Mutations in a minibinder against the Actinomycetes Htaa protein

Htaa target sequence: MSAVGDWTLHYSWGNANNFGQAPLSLKSNGTFTGSLAGKWRQQDGTLLLSFDTGPAKYGGTVDASVASGAMSTFGGLAGTWYMLKQGVVGATAATPEMAGSVDAAGNKA

Starting binder sequence: NQQKKISFRFMRFMFRNMYRFFKRMYKRFGEFDEEFMKEFEDAEKNLDEEELKKVMTKMYKKFFRKREKFWKDFDFD

A model of the two together, with the target as the first chain:
Amino acid sequence: MSAVGDWTLHYSWGNANNFGQAPLSLKSNGTFTGSLAGKWRQQDGTLLLSFDTGPAKYGGTVDASVASGAMSTFGGLAGTWYMLKQGVVGATAATPEMAGSVDAAGNKA
Amino acid sequence: NQQKKISFRFMRFMFRNMYRFFKRMYKRFGEFDEEFMKEFEDAEKNLDEEELKKVMTKMYKKFFRKREKFWKDFDFD
């Protein structure tokens, strides 16, 4: 199952009790665009994301229209993430806040 | 609380996906530790929001401390 397509990434750093959102478009050439840009790789059910603009590395599992996992900046921050393919019945995310001082790529805003 | 709006079933799905990822990565790089993975399984069974966050943070720090070895195989350098 290819992870190519349009997704909404939900991410939560540390023990923060909110999730940010970042629409991402994963492309067949191994890049993604959207709210932030980067590169992705997939091997079977394992999915990895790397952002062009920040230190965060995401790793997890993809199954059809849902992916989830963990991430780290390797500079003291770690967190959890999930992403839902757009146009599919997804989990109703709580109202995400542009909360927190850290974006999906691991940069302080 | 925002995590209260994520269903219990979706929470378990997220942890199951994290478990699969760690297990695959540990086996691929020869660092499999059954006691560590059992700790993760036990936290899933006893789903408590604060304990899950603590276990996830602990596993993440231990697992991703050596991320350069894990990520080179996927050509993200």

All structures and binding outcomes below were computational predictions, and none was measured experimentally.

Trial 1. The starting binder received Ile6Val/Asn17Tyr/Arg24Asn. Its loop residue Ile6 had rested on target Phe19, while in helix 1, Asn17 had hydrogen-bonded to target Thr61 and Ser68, and Arg24 to target Thr46. Predicted binding was enhanced, and the variant became the working design. In a shifted pose, Tyr17 kept a backbone hydrogen bond to target Thr61, spread across Val66, Ala67 and Ser68, and hydrogen-bonded to Asp63, which also formed a salt bridge with binder Arg20. Val6 and Asn24 made only slight contact. The broader coverage by tyrosine plausibly helped, although its effect was not isolated.

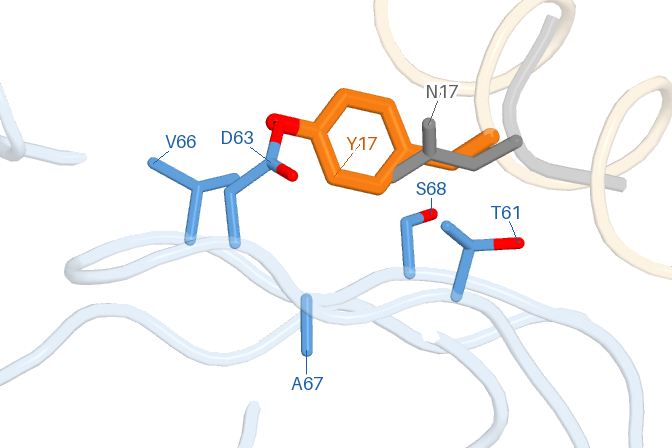
Asn17Tyr beside target Thr61, Asp63, Val66, Ala67 and Ser68, with the old side chain gray, the new one orange and target residues blue. These views use one predicted model apiece and draw its polar contacts as dashes; the text goes by what most predictions agree on, which may be fewer bonds.

Trial 2. Phe21His/Phe63Val altered a helix 1 ring that lay over target Thr46, Gly59 and Gly60, and a helix 3 residue without steady target contact. The binder likely bound far more loosely, and no reliable pose emerged. Glycines leave a strand's backbone exposed for a flat, nonpolar ring to cover, a role that the more polar histidine may have filled poorly. Val63 could also have disturbed the binder's fold.

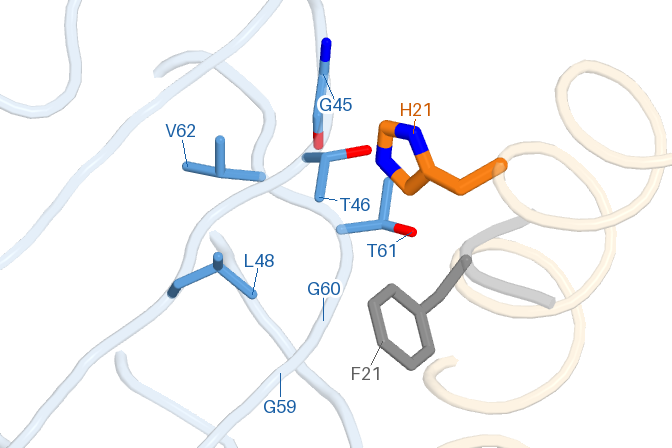
Phe21His, overlaid on the earlier pose, near target Thr46, Gly59, Gly60 and Thr61.

Trial 3. Asn1Gln/Tyr17Arg/Phe64His changed the free N-terminus, the tyrosine spanning target Thr61 to Ser68, and a helix 3 ring touching target Phe74. The modelled complex appeared far less stable than the working design and had no dependable pose. Both interface mutations exchanged a large aromatic ring for a more polar group, so either could have been responsible.

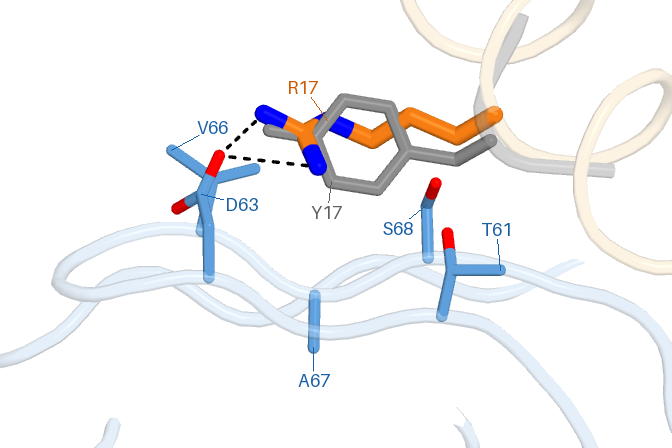
Tyr17Arg with target Thr61, Asp63, Val66, Ala67 and Ser68.

Trial 4. Arg20Lys/Phe64Trp/Arg67Lys was examined. Binder Arg20 had touched target Thr61 and paired with Asp63, binder Phe64 had met target Phe74, and Arg67 in helix 4 had lacked a steady partner. Predicted binding was essentially unaffected, and the mutations were not kept. The pose shifted, and Lys20 retained target Thr61 but not the salt bridge. Trp64 reached target Ser72 and Phe74, and Lys67 also met that ring. This target loop apparently had room for a larger aromatic partner.

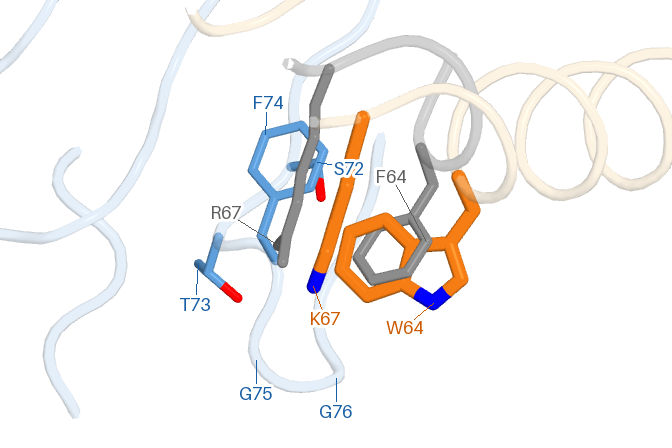
Phe64Trp/Arg67Lys near target Ser72, Thr73, Phe74 and Gly75.

Trial 5. Phe74Trp enlarged a helix 4 residue of the binder that had rested against target Gln43 and Leu48. The binder likely bound as before, so phenylalanine stayed. Trp74 retained target Leu48 but lost Gln43, suggesting that either ring could cover the leucine and that extra bulk added little.

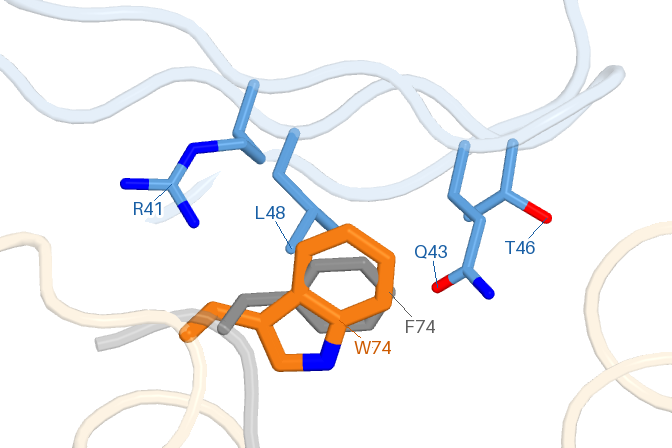
Binder Phe74Trp beside target Arg41, Gln43, Thr46 and Leu48.

Trial 6. Met18Gln/Phe21Tyr/Phe74Met replaced the binder's contacts with target Gly69 and Thr80, with the patch around Gly59 and Gly60, and with Gln43 and Leu48, respectively. The predicted complex appeared far less stable than the working design, with no well-defined pose. A hydroxyl at position 21 may have been hard to bury against the strand, but the other two mutations could equally have contributed.

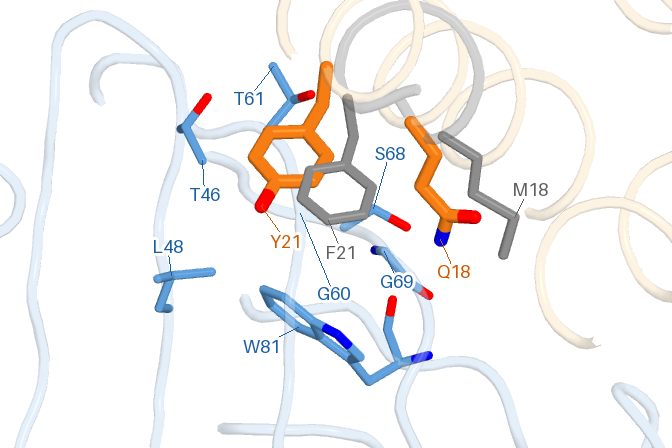
Phe21Tyr and Met18Gln, overlaid on the earlier pose, near target Thr46, Gly60, Ser68 and Gly69.

Trial 7. Phe10Tyr/Tyr17Lys changed two helix 1 rings, the first lying against target Tyr82 and the second along target Thr61 to Ser68. Predicted binding was greatly diminished, and the binder could not be placed reliably. Together with trial 3, this suggested that a site accepting neutral asparagine or tyrosine disfavored long cationic side chains, despite nearby target Asp63. An effect of Tyr10 could not be excluded.

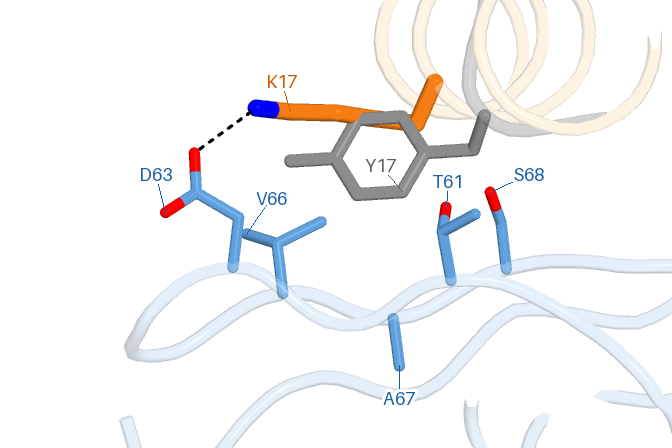
Tyr17Lys with target Thr61, Asp63, Val66, Ala67 and Ser68.

Trial 8. Before Met14Leu/Arg20Ala/Phe63Gln, binder Met14 had contacted target Phe19 and Tyr82, Arg20 had engaged target Thr61 and Asp63, and Phe63 had made no steady contact. The variant likely bound about as tightly and was not adopted. In a shifted pose, Leu14 met target Ser68 and Tyr82, Ala20 still touched target Thr61, and binder Lys4 gained hydrogen bonds to target His10 and Phe19. The salt bridge again seemed dispensable. The tolerance of Gln63 also pointed toward His21 as the likelier cause in trial 2.

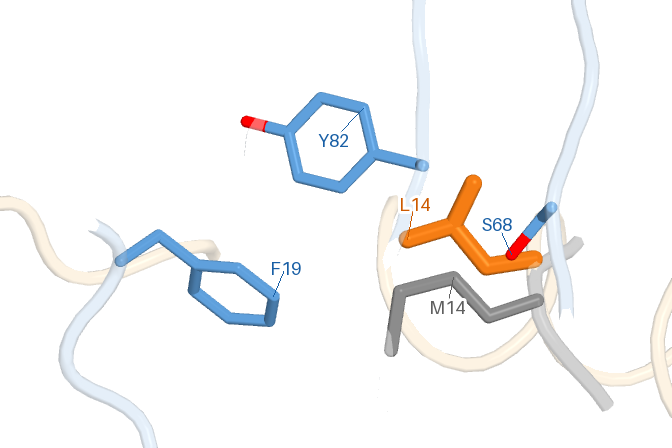
Met14Leu among target Phe19, Ser68 and Tyr82.

Trial 9. Val6Leu/Arg67Met altered a loop residue that grazed target Asn17, Phe19 and Thr95, and a helix 4 residue with no steady partner. The modelled complex appeared far less stable than the working design and lacked a credible pose. These sparse contacts did not explain so large a loss.

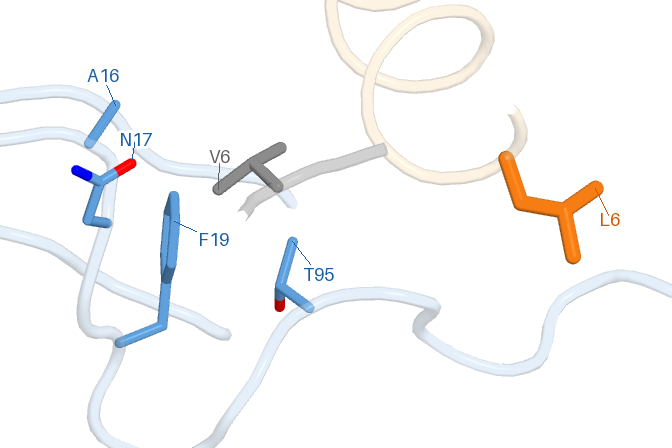
Val6Leu, overlaid on the earlier pose, near target Ala16, Asn17, Phe19 and Thr95.

Trial 10. Met18Gln/Trp71Lys was examined. Binder Met18 had lain against target Gly69 and Thr80, and Trp71 in helix 4 against target Leu48, Lys57, Tyr58 and Phe74. Predicted binding was enhanced, and this became the working design. The pose shifted, with Gln18 hydrogen-bonding to target Ser68 and Lys71 retaining only target Phe74. Binder Phe74 now covered target Leu48, Leu49, Lys57 and Tyr58, binder Phe22 reached target Ala70, and binder Tyr60 hydrogen-bonded to the backbone of target Gly14. Binder Arg20 and Arg28 lost their bonds to target Asp63 and Gln43. Removing the bulky indole may have let neighboring rings settle, although neither mutation was tested alone.

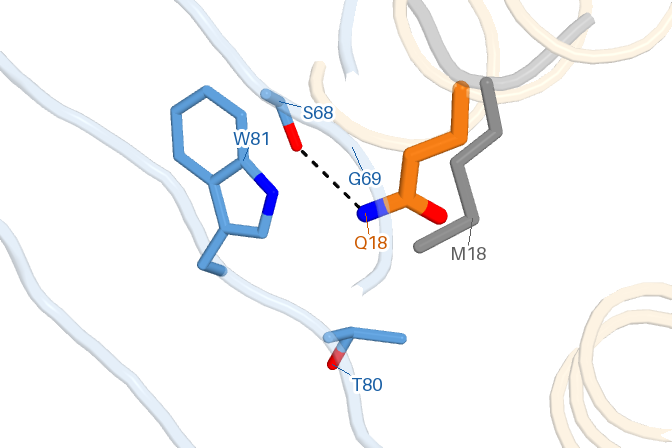
Met18Gln beside target Ser68, Gly69, Thr80 and Trp81.

Trial 11. Gln18Arg/Tyr60Phe/Phe74Val changed the binder's partner for target Ser68, a helix 3 tyrosine bonded to target Gly14 and lying over Ala78 to Thr80, and the ring covering target Leu48. The binder likely bound far more loosely, with no trustworthy pose. Arginine may have crowded the strand, phenylalanine lacked the hydrogen-bonding hydroxyl, and valine offered much less surface. Their effects could not be separated.

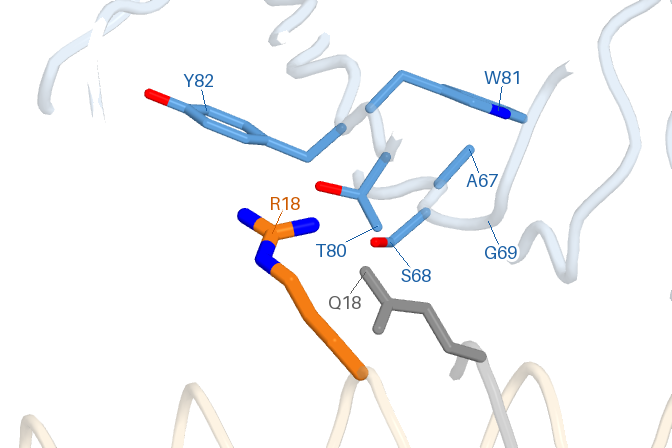
Gln18Arg, overlaid on the earlier pose, near target Ser68, Gly69, Thr80 and Trp81.

Trial 12. Thr57Val/Phe74Leu replaced a helix 3 residue hydrogen-bonded to target Asn15 and the ring on target Leu48, Leu49, Lys57 and Tyr58. The predicted complex appeared far less stable than the working design, and its pose was unresolved. Methionine, valine and leucine at binder position 74 had all accompanied large losses, whereas tryptophan was tolerated, suggesting a preference for an aromatic ring. Placing nonpolar Val57 beside target Asn15 may also have been costly.

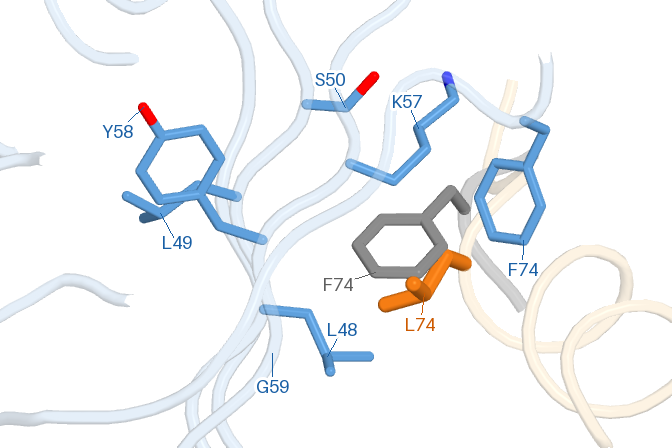
Binder Phe74Leu with target Leu48, Leu49, Lys57 and Tyr58.

Trial 13. Gln18Arg/Phe21Tyr/Lys53Phe altered the binder's contacts with target Ser68 and Gly69, its ring over target Gly59 and Gly60, and a helix 3 lysine that brushed target Asn15 and Asn17. Predicted binding was greatly diminished, and no convincing pose was found. Arg18 and Tyr21 had each appeared in an earlier large loss, consistent with limited room for charge or a hydroxyl against these strands, though neither was isolated.

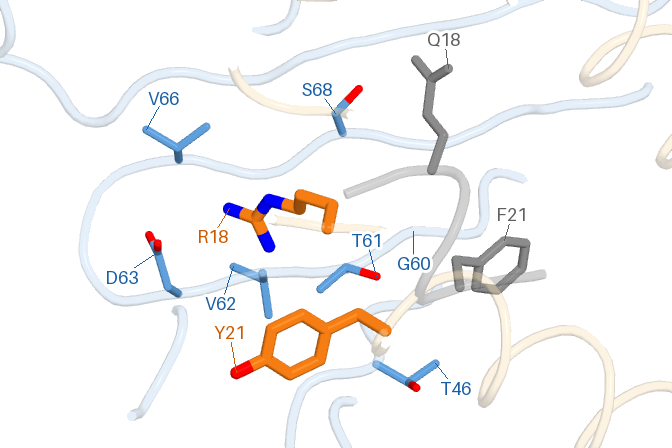
Gln18Arg and Phe21Tyr, overlaid on the earlier pose, near target Thr46, Gly60, Thr61 and Ser68.

Trial 14. Asp42Gly removed the side chain of a binder loop residue that had no steady target contact. The binder likely bound far more tightly, and the variant became the working design. Gly42 made no steady contact either. Elsewhere, binder Lys5, Met14 and Phe21 gained contacts with target Asn17, Phe19 and Leu48, respectively, while binder Tyr17 left target Val66 and Gln18 left target Ser68. The gain was evidently indirect. Glycine permits backbone angles that other residues disfavor, and may have let the loop position the helices more favorably.

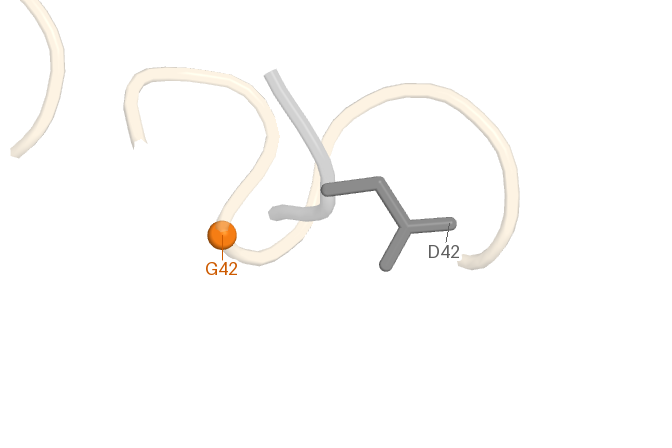
Asp42Gly, with the earlier binder overlaid on the new pose and no target residue close enough to be drawn.

Trial 15. Phe13Tyr/Phe21Leu changed two helix 1 rings, one against target Val66 and the other over target Thr46, Leu48, Gly59 and Gly60. The modelled complex appeared far less stable than the working design and had no reliable pose. Leucine preserved hydrophobicity but not flatness, so shape probably mattered at position 21 as well as polarity. The added hydroxyl of Tyr13 remained another possible cause.

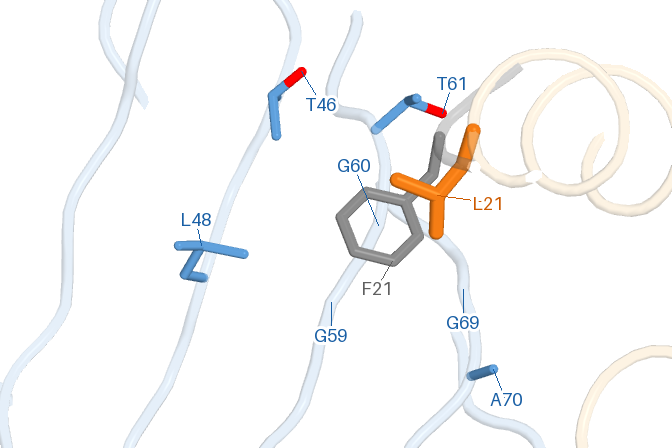
Phe21Leu with target Thr46, Leu48, Gly59, Gly60 and Thr61.

Trial 16. Gln3Lys was examined in the binder's N-terminal loop, where glutamine had only skimmed target Asn18 and Glu97. Predicted binding was essentially unaffected, and the mutation was not kept. Lys3 found no steady partner despite the nearby glutamate, perhaps because this end of the chain was mobile and exposed.

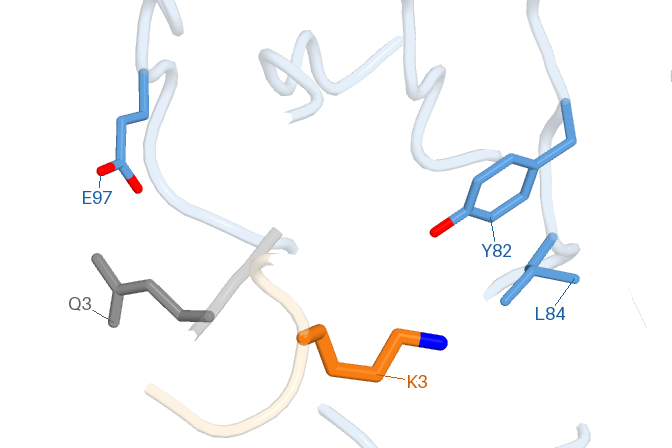
Gln3Lys near target Tyr82, Leu84 and Glu97.

Trial 17. Lys5Arg/Thr57Ser changed binder residues that had touched target Asn17 and hydrogen-bonded to target Asn15, respectively. The binder likely bound as before, and the working design was retained. Both new residues only grazed those partners. Binder Met14 and Gln18 engaged target Thr80 in place of Tyr60, and binder Arg67 left target Phe74. The bond to Asn15 thus seemed dispensable, making Leu74 the stronger suspect in trial 12.

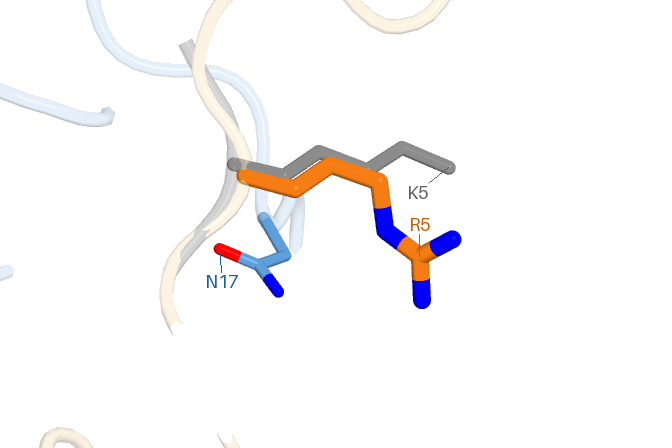
Lys5Arg beside target Asn17.

Trial 18. Glu68Lys/Asp77Asn altered a helix 4 residue without steady contact and the C-terminal residue, which lightly touched target Arg41. The predicted complex appeared about as stable as the working design, and the mutations were not adopted. Lys68 brushed target Phe74, binder Arg67 lost that contact, and Asn77 had no steady partner. These peripheral charges seemed to matter little.

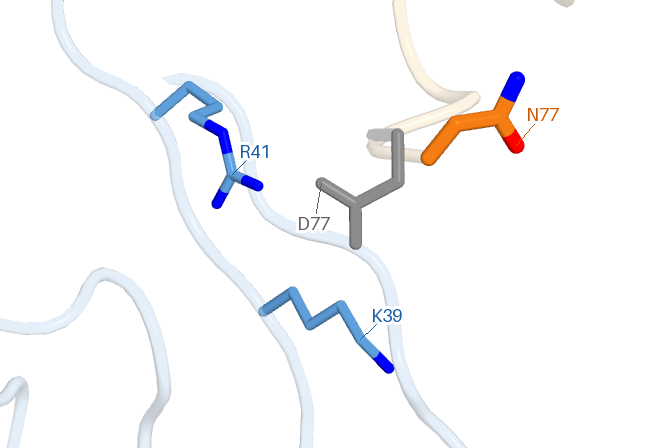
Asp77Asn near target Lys39 and Arg41.

The best design overall came from trial 14 and carried Ile6Val/Asn17Tyr/Met18Gln/Arg24Asn/Asp42Gly/Trp71Lys. It was predicted to bind far better than the starting binder, with a confidently modelled interface.

Final binder sequence: NQQKKVSFRFMRFMFRYQYRFFKNMYKRFGEFDEEFMKEFEGAEKNLDEEELKKVMTKMYKKFFRKREKFKKDFDFD

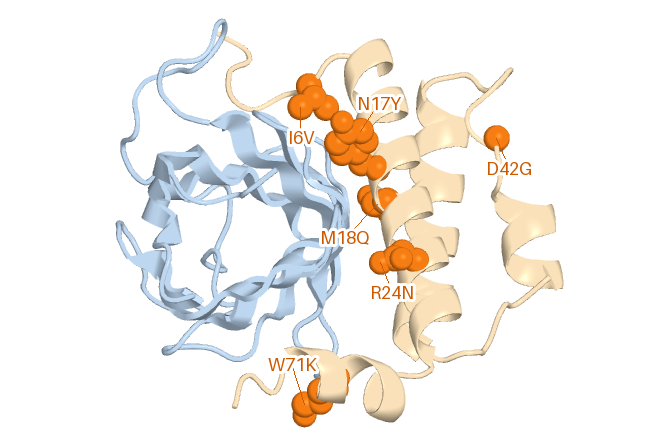
The final complex, with the target pale blue, the binder pale orange and side chains differing from the start shown as orange spheres.

The predictions favored a binder that laid aromatic rings across the target's strands. The clearest preferences were for phenylalanine at binder position 21, over target Gly59 and Gly60, tyrosine at 17, along target Thr61 to Ser68, and an aromatic residue at 74, on target Leu48. Binder Phe10, Phe13 and Met14 covered target Tyr82, Val66 and Phe19, binder Tyr60 and Phe64 covered the region around target Ala70 and Phe74, and binder Phe76 lay on target Lys39 to Arg41. Neutral Gln18 suited the backbone of target Gly69, while Lys4 and Val6 made backbone hydrogen bonds to target Phe19 and Asn17. Lysine at 71 accompanied a gain, and glycine at 42 was the only individually demonstrated improvement.

The predictions argued against positive charge at binder positions 17 and 18, histidine, tyrosine or leucine at 21, and aliphatic residues at 74, although each was tested only alongside other mutations. Larger rings at 64 and 74, the salt bridge to target Asp63 and changes in peripheral charge offered no clear predicted benefit.